Interviewer: The target is the enamine deaminase RidA from Alphaproteobacteria: MLKAVNAPGTEWPGLSQGVVMKGSGVFVSTGHVGTDASGEPIVSSLEDQVVAVFENLKATLAAADLDYSHVARMTCFVSNFEPETLAAIRKVRANYWNQECPPSSVMVQAALYDPRLVLEAEVIAVVP

The starting antibody Fv, with each chain numbered sequentially, is: VH: EVQLVQSGAEVKKPGSSVKVSCKASGGTSSNYFISWVRQAPGQGLEWMGVIFIKSGSANYAQKFQGRVTITADESTSTAYMELSSLRSEDTAVYYCARDLPGVEVFVLGYWGQGTLVTVSS VL: NFMLTQPHSVSESPGKTVTISCTRSSGDLPFNPIQWYQQRPGSAPTTVIYEYTERASGVPDRFSGSIDSSSNSASLTISGLKTEDEADYYCQSEQFGVPYVVFGGGTKLTVL

The two are predicted to dock like this:
């Protein structure tokens, strides 16, 4: 079970200032990047690469019998910290995030291990 | 579909107060904001403040701090804006607006029809 | 605290292209995006563009948004201008970390 917690006056659209997890355990993922099944970075478009990040994370969550409704926290490492890149990431992740209890969120600029990559993301989720 | 319906036009005297209601219908979530925006005749849009419906937590534009009170009744999906110590320059159309769901920025995605408040002696 | 500055008015002929600018006054962070609203006479505003470039549902693709981060500004571009595009256009942004909204002064678009 997830519960969004915001100090009064700090509420923000589409994210939570904090999330309390109550369950049998905690799942933590490794960083996920926008690669195809062969491990090759997707370069057809920014949006396609970002979708691949979230689909790769979705598969990892599913291996633990979880989905995005269990996600309490997402951390995004972004190589190109430009408004268009950040907008594309937010647009895509809105299709995955739980809008009733949005995760807590951080996005920061970072160099990624391949210069073709724009996003690496990791999650913390509750195990029911 | 989300709809916002506001209370009717009001005529007020200087020094009095007005309370405008905004009832939201449609949609599937209680995690939303209602902003209040006014527009004086021939003028632009002026943001007055916002409330998060679920918590009742409000934030106000500095110009209106101390004169405006925004409240909400989550059970009826209704927000209220009360403006006190009215002056003739407070004559305006007052809009409520709800944020666009699934977006991480303040987008005023749904607007009420507006409520004309006229302040005259 | 910041201001959004728009030209007071712009005009152009049907079928042409018009661009409306919006400049943020302080060097506040680039991550508080610009939204655009259209207001026809006698009506409430409607959303056209959000997050600098995203079209709201039902908005024709001849409406587009862009950003110039180096000048802390955004633009709304309307191509293939139609007489129904005659309206007031407002840009809007937010304060970082606080639920606080600011509108630009508005731009009257006349289609001649």
């Amino acid at each position: 079970m997830l519960k969004a917690v915001n100090a009064p006056g700090t509420e923000w659209p589409g994210l939570s200032q904090g999330v309390v997890m109550k369950g049998s355990g905690v799942f933590v993922s490794t960083g996920h990047v926008g690669t195809d099944a062969s491990g090759e970075p997707i370069v057809s478009s920014l949006e396609d690469q970002v979708v691949a990040v979230f689909e790769n994370l979705k598969a990892t969550l599913a291996a633990a019998d979880l989905d995005y409704s269990h996600v309490a926290r997402m951390t995004c490492f972004v190589s190109n910290f430009e408004p268009e890149t950040l907008a594309a990431i937010r647009k895509v992740r809105a299709n995955y995030w739980n809008q009733e209890c949005p995760p807590s969120s951080v996005m920061v600029q970072a160099a990624l291990y391949d210069p073709r990559l724009v996003l690496e993301a990791e999650v913390i989720a509750v195990v029911p | 579909e989300v709809q916002l319906v506001q209370s009717g036009a009001e005529v007020k005297k200087p020094g009095s107060s007005v309370k405008v209601s905004c009832k939201a219908s449609g949609g599937t979530s209680s995690n939303y904001f209602i902003s209040w925006v006014r527009q004086a005749p021939g003028q632009g849009l002026e943001w007055m403040g916002v409330i998060f419906i679920k918590s009742g937590s409000a934030n106000y534009a500095q110009k209106f701090q101390g004169r405006v009170t925004i409240t909400a009744d989550e059970s009826t999906s209704t927000a209220y804006m009360e403006l006190s110590s009215l002056r003739s320059e407070d004559t305006a159309v007052y809009y409520c607006a709800r944020d666009l769901p699934g977006v991480e920025v303040f987008v005023l995605g749904y607007w009420g029809q507006g409520t004309l408040v006229t302040v005259s002696s | 605290n910041f201001m959004l500055t728009q030209p007071h008015s712009v005009s152009e002929s049907p079928g042409k292209t018009v661009t409306i600018s919006c400049t943020r006054s302080s060097g506040d962070l680039p991550f508080n995006p610009i939204q655009w609203y259209q207001q026809r006479p006698g009506s409430a505003p409607t959303t056209v563009i959000y997050e600098y470039t995203e079209r709201a549902s039902g908005v024709p693709d001849r409406f587009s948004g862009s950003i110039d981060s180096s000048s802390n500004s955004a633009s709304l571009t309307i191509s293939g201008l139609k007489t129904e595009d005659e309206a007031d256009y407002y840009c809007q942004s937010e304060q970082f970390g606080v639920p606080y909204v600011v509108f630009g002064g508005g731009t009257k678009l006349t289609v001649l």

Designer: Every structure and effect on binding here comes from computation, not experiment.

Interviewer: Compare the light G97M and light Y100V mutant with our reference, the starting design. Which binds more tightly?

Designer: The mutant, by prediction, so it becomes the reference. Light M97 only grazes target W12, as the glycine does, and light position 100 makes no lasting contact either way. The contacts don't explain the gain.

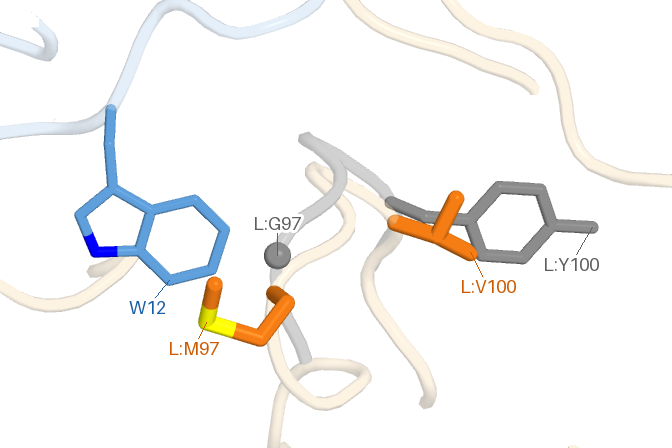
Light G97M and Y100V are shown with target W12, with old side chains gray, new ones orange and target residues blue. In every panel, a dashed line is a polar contact in that particular model; the text follows the consensus of the predictions, so the two can differ.

Interviewer: What affinity change is expected for heavy V105T with heavy F106L?

Designer: A decrease. In CDR-H3, threonine gives up valine's faint contact with target R90, while leucine still rests against target W12 and P13. An aromatic ring may fit those two rings better, but neither mutation is tested alone.

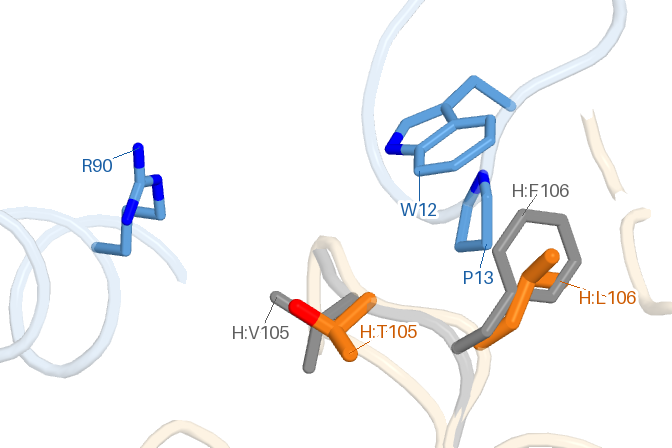
Heavy V105T and F106L are shown with target W12, P13 and R90.

Interviewer: Would heavy G102Y with heavy E104W make a stronger or weaker candidate?

Designer: Weaker, the prediction suggests. Tyrosine adds packing against target A94 and Q99. Tryptophan keeps the backbone hydrogen bond to target W12 and reaches M107, but loses glutamate's salt bridge to R93 and contact with W97. Extra bulk apparently fails to replace the charge pair.

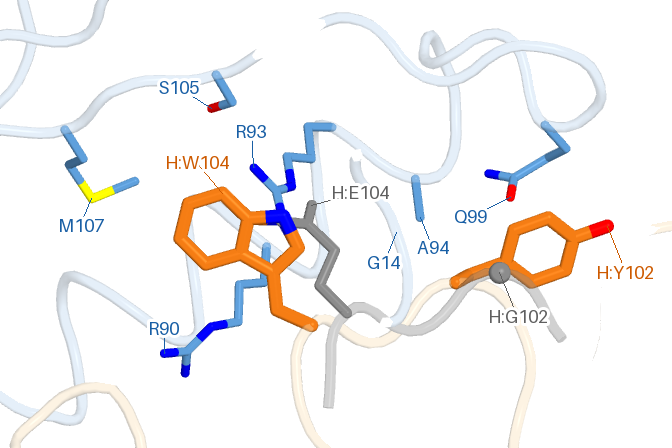
Heavy G102Y and E104W are shown with target residues including R93, A94, Q99 and M107.

Interviewer: Does heavy S57N with light Y52N gain or lose affinity?

Designer: It loses predicted affinity. Heavy position 57 trades a hydrogen bond to the target's G9 backbone for one to E11. Light N52 and I67 lose touch with target P83, and the salt bridge between light E51 and target R90 disappears, so the cost may be partly indirect.

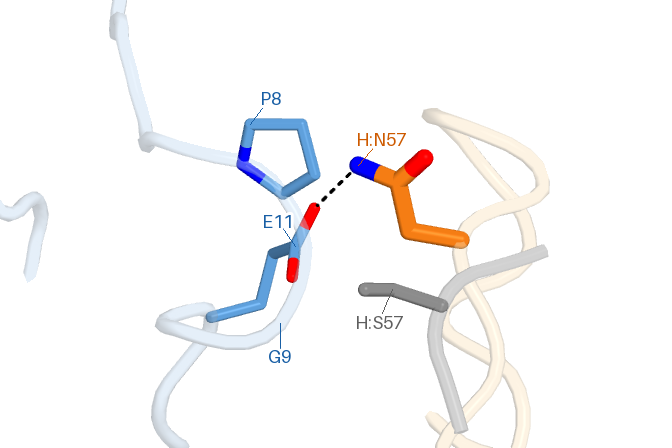
Heavy S57N is shown with target P8, G9 and E11.

Interviewer: Could heavy F52L with light F31V give a tighter hold?

Designer: No, a looser one is expected. Heavy L52 still meets target E11, but light V31 loses the ring's contact with target F81. Valine is probably too short to reach. New hydrogen bonds from heavy S30 and N31 don't rescue the mutant.

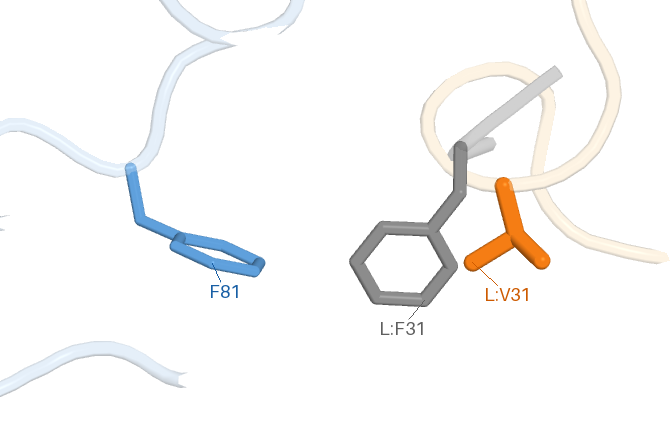
Light F31V is shown with target F81.

Interviewer: How does heavy V105T with light P30A fare against the reference?

Designer: Better in the model, and both mutations carry forward. Heavy T105 only skims the target. In CDR-L1, light A30 settles against target P83, where the reference's proline has no stable contact. Light L29 joins it, and light Y52 reaches target A87. Removing proline may let the loop sit closer.

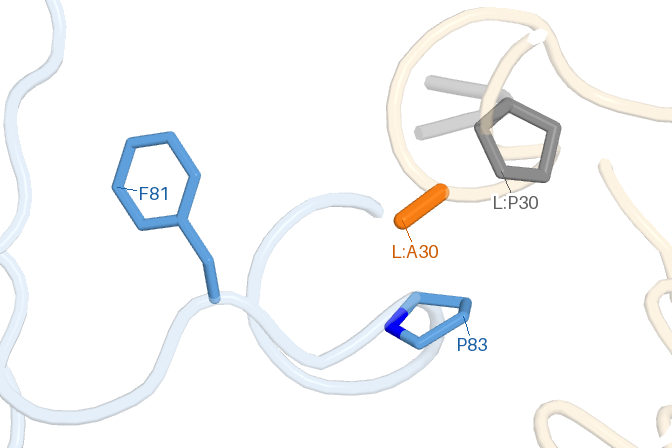
Light P30A is shown with target F81 and P83, with the old binder overlaid on the new pose.

Interviewer: Which binds more tightly, the new reference or a mutant with heavy F106L and light Q95E?

Designer: The reference is predicted to. Leucine retains target W12 and P13, and light position 95 remains marginal beside W12. Light L29 slips off target P83, but little at the mutated sites explains the decline.

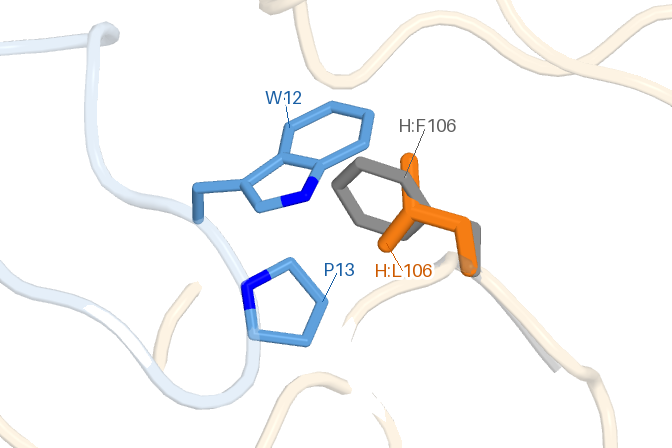
Heavy F106L is shown with target W12 and P13.

Interviewer: What should happen to affinity with heavy S57K and heavy E104I?

Designer: A large decrease is predicted. Lysine loses the hydrogen bond to target G9, and isoleucine loses both the backbone bond to target W12 and the salt bridge to R93. Light E51's bridge to target R90 also goes. A hydrophobic side chain seems a poor substitute for glutamate beside these arginines.

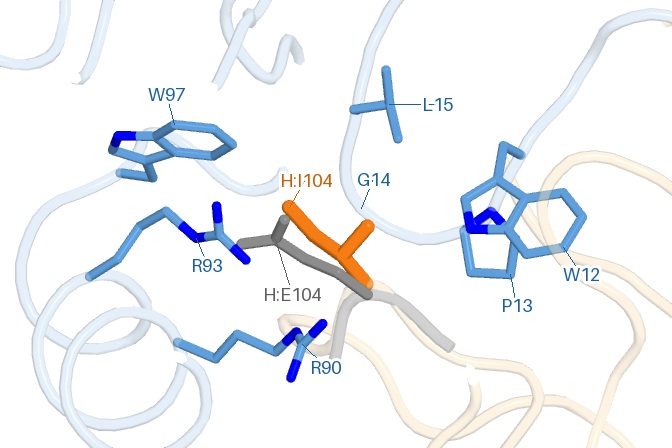
Heavy E104I is shown with target residues including W12, R90, R93 and W97.

Interviewer: Is light D28S with light Y52M a stronger or weaker candidate?

Designer: Stronger, as modelled, and it becomes the reference. Neither new residue holds a contact, and the tyrosine's packing against target P83 and A87 is gone. However, light A30 now touches target L86 and hydrogen-bonds through its backbone to target R90, while light F31 reaches target M107. The benefit may come from CDR-L1 resettling.

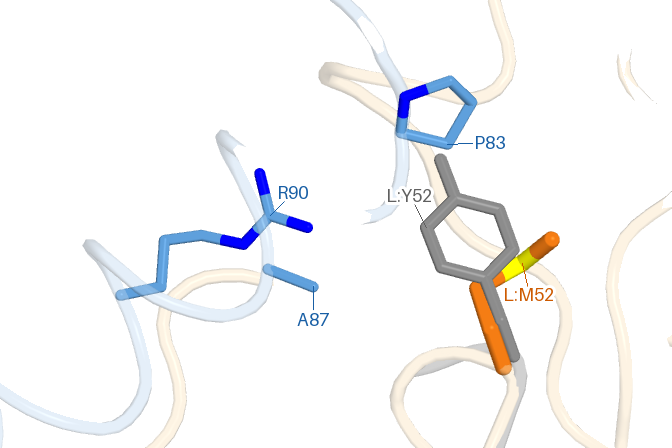
Light Y52M is shown with target P83, A87 and R90.

Interviewer: Tell me whether heavy N31H with light F31R gains or loses affinity.

Designer: It is computed to lose affinity. The histidine stays peripheral. Light F31 lies against the target's hydrophobic F81, L86 and M107, whereas arginine here merely brushes L86 and R90. Heavy F33 also loses target E11 and W12. Either loss of packing could contribute.

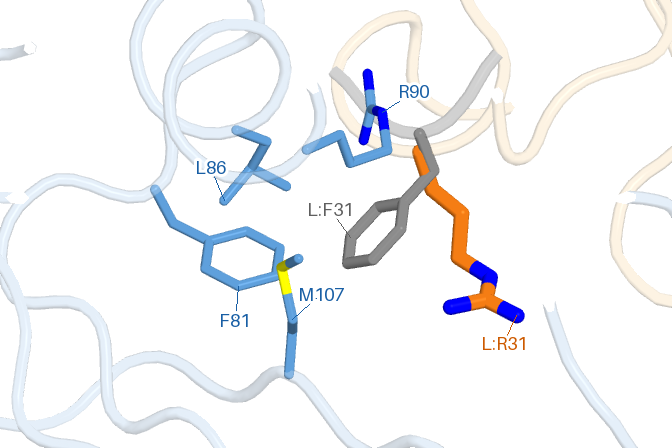
Light F31R is shown with target F81, L86, R90 and M107.

Interviewer: Could heavy F106L with light E94T tighten the hold?

Designer: No, the predicted hold stays similar, and the reference stands. Leucine keeps target P13 but leaves W12. Light T94 preserves its contact with that tryptophan, and light F96 and M97 now meet it too, so CDR-L3 may be compensating.

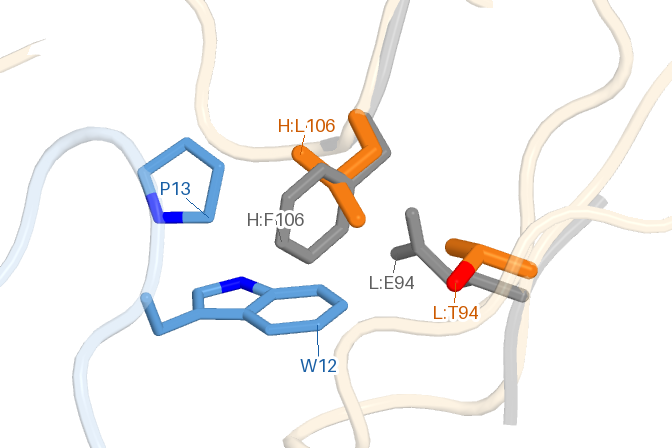
Heavy F106L and light E94T are shown with target W12 and P13.

Interviewer: How does heavy S29D with light E51P fare?

Designer: Worse, by prediction. Heavy position 29 loses only a glancing contact with target E100. The likelier cost is in CDR-L2, where proline cannot form glutamate's salt bridge to target R90. Light P33 also loses contact with that arginine.

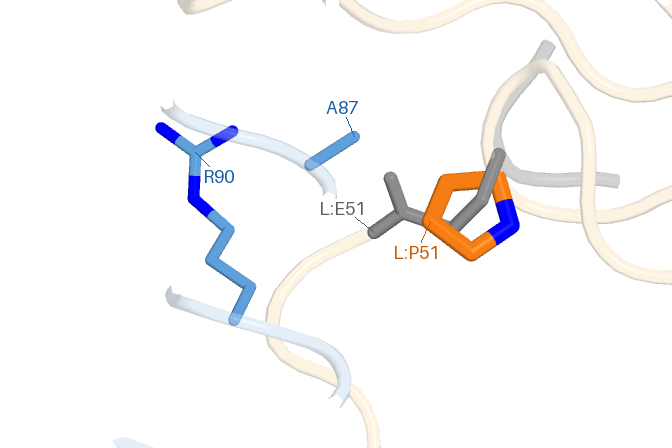
Light E51P is shown with target A87 and R90.

Interviewer: Compare heavy S55L plus light N32R with the reference. Which binds more tightly?

Designer: The reference, by a wide computed margin. Leucine touches target E11 but lacks serine's hydroxyl to bond with it, and heavy S57 switches its hydrogen bond from target G9 to E11. Light R32 finds no steady partner, and nearby light L29 and A30 lose some packing. Either chain could be responsible.

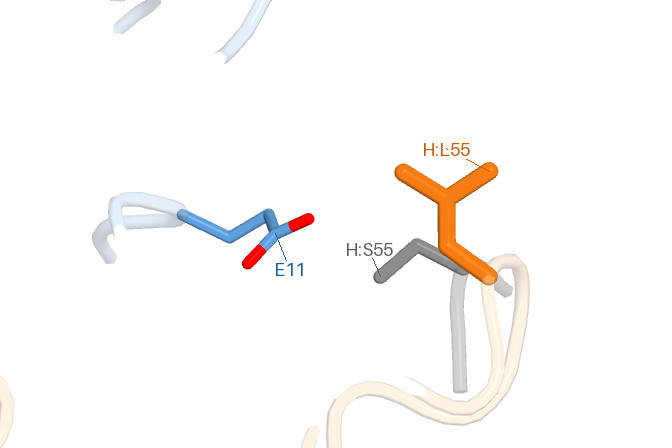
Heavy S55L is shown with target E11.

Interviewer: What affinity change do you expect from heavy S57P with light F31R?

Designer: None to speak of is predicted, so the reference stays. Proline replaces the hydrogen bond to target G9 with packing against P8 and G9. This time light R31 covers target F81, L86 and M107, presumably with its long aliphatic stem, and hydrogen-bonds to the M107 backbone. Covering that patch may matter more than having a ring.

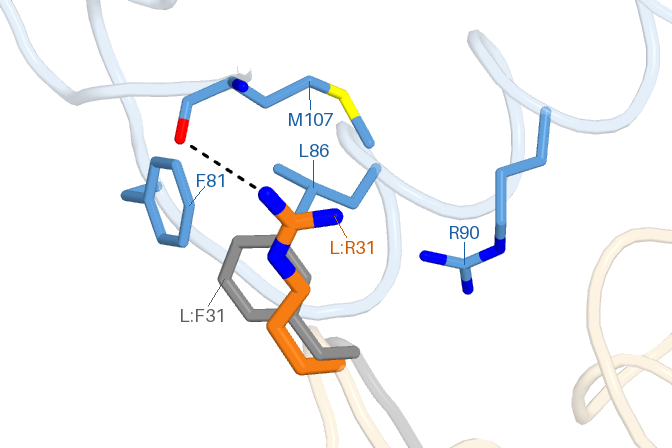
Light F31R is shown with target F81, L86, R90 and M107.

Interviewer: Would heavy F52E with heavy E104V be stronger or weaker?

Designer: Far weaker, in the model. Valine retains only target G14, losing the W12 hydrogen bond and R93 salt bridge. Heavy E52 puts a negative charge beside target E11, which also loses its bond to heavy S55. Repulsion and lost pairing probably both hurt.

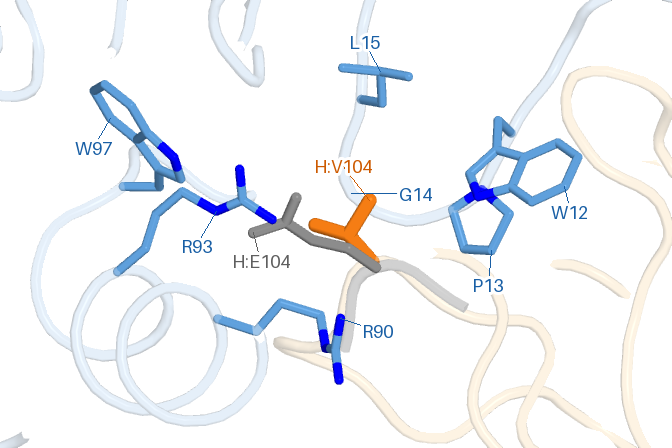
Heavy E104V is shown with target residues including W12, G14, R90 and R93.

Interviewer: Does heavy F33S with heavy F52V gain or lose affinity?

Designer: It is expected to lose affinity. Valine still touches target E11, but serine gives up all of heavy F33's packing against target E11, W12 and P13. It is probably too small to span that loop.

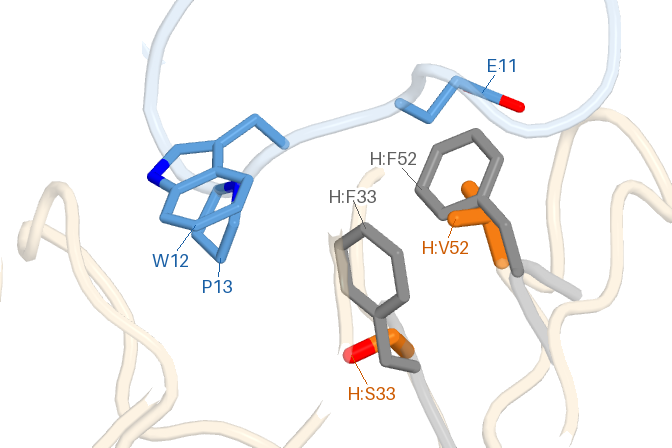
Heavy F33S and F52V are shown with target E11, W12 and P13.

Interviewer: Which design comes out best overall?

Designer: The one carrying heavy V105T and light D28S, P30A, Y52M, G97M and Y100V: VH: EVQLVQSGAEVKKPGSSVKVSCKASGGTSSNYFISWVRQAPGQGLEWMGVIFIKSGSANYAQKFQGRVTITADESTSTAYMELSSLRSEDTAVYYCARDLPGVETFVLGYWGQGTLVTVSS VL: NFMLTQPHSVSESPGKTVTISCTRSSGSLAFNPIQWYQQRPGSAPTTVIYEMTERASGVPDRFSGSIDSSSNSASLTISGLKTEDEADYYCQSEQFMVPVVVFGGGTKLTVL

It is predicted to bind far better than the start, with a confidently modelled interface.

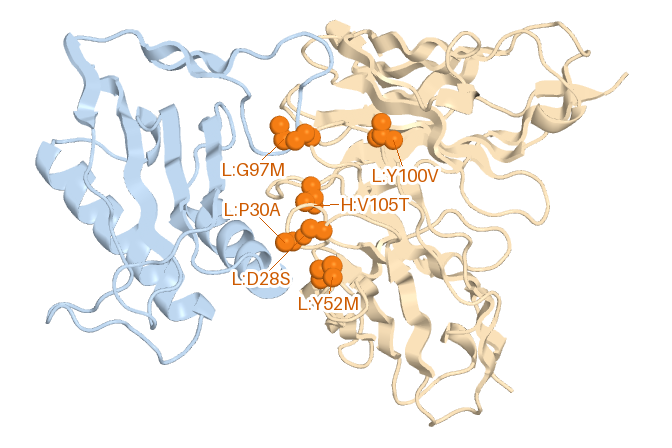
The final complex is shown with the target pale blue, the binder pale orange and the changed side chains as orange spheres.

Interviewer: What does this target want from a binder?

Designer: The predictions favor acidic side chains facing its basic helix: heavy E104 with target R93, light E51 with target R90, and light E54 with target K91. Along the target loop from G9 to P13, they favor aromatics at heavy 33, 52 and, less clearly, 106, plus small hydrogen-bonding residues such as heavy S55, S57 and N59. Around target F81, P83, L86 and M107, they favor a small residue at light 30 beside a large one, such as phenylalanine, at light 31.

They argue against hydrophobic replacements for heavy E104 or S55, proline at light 51, negative charge beside target E11, and shrinking heavy F33 or light F31. Because the mutations come in pairs, these individual preferences are inferences. The predicted gains come from changing peripheral positions while preserving the central contacts.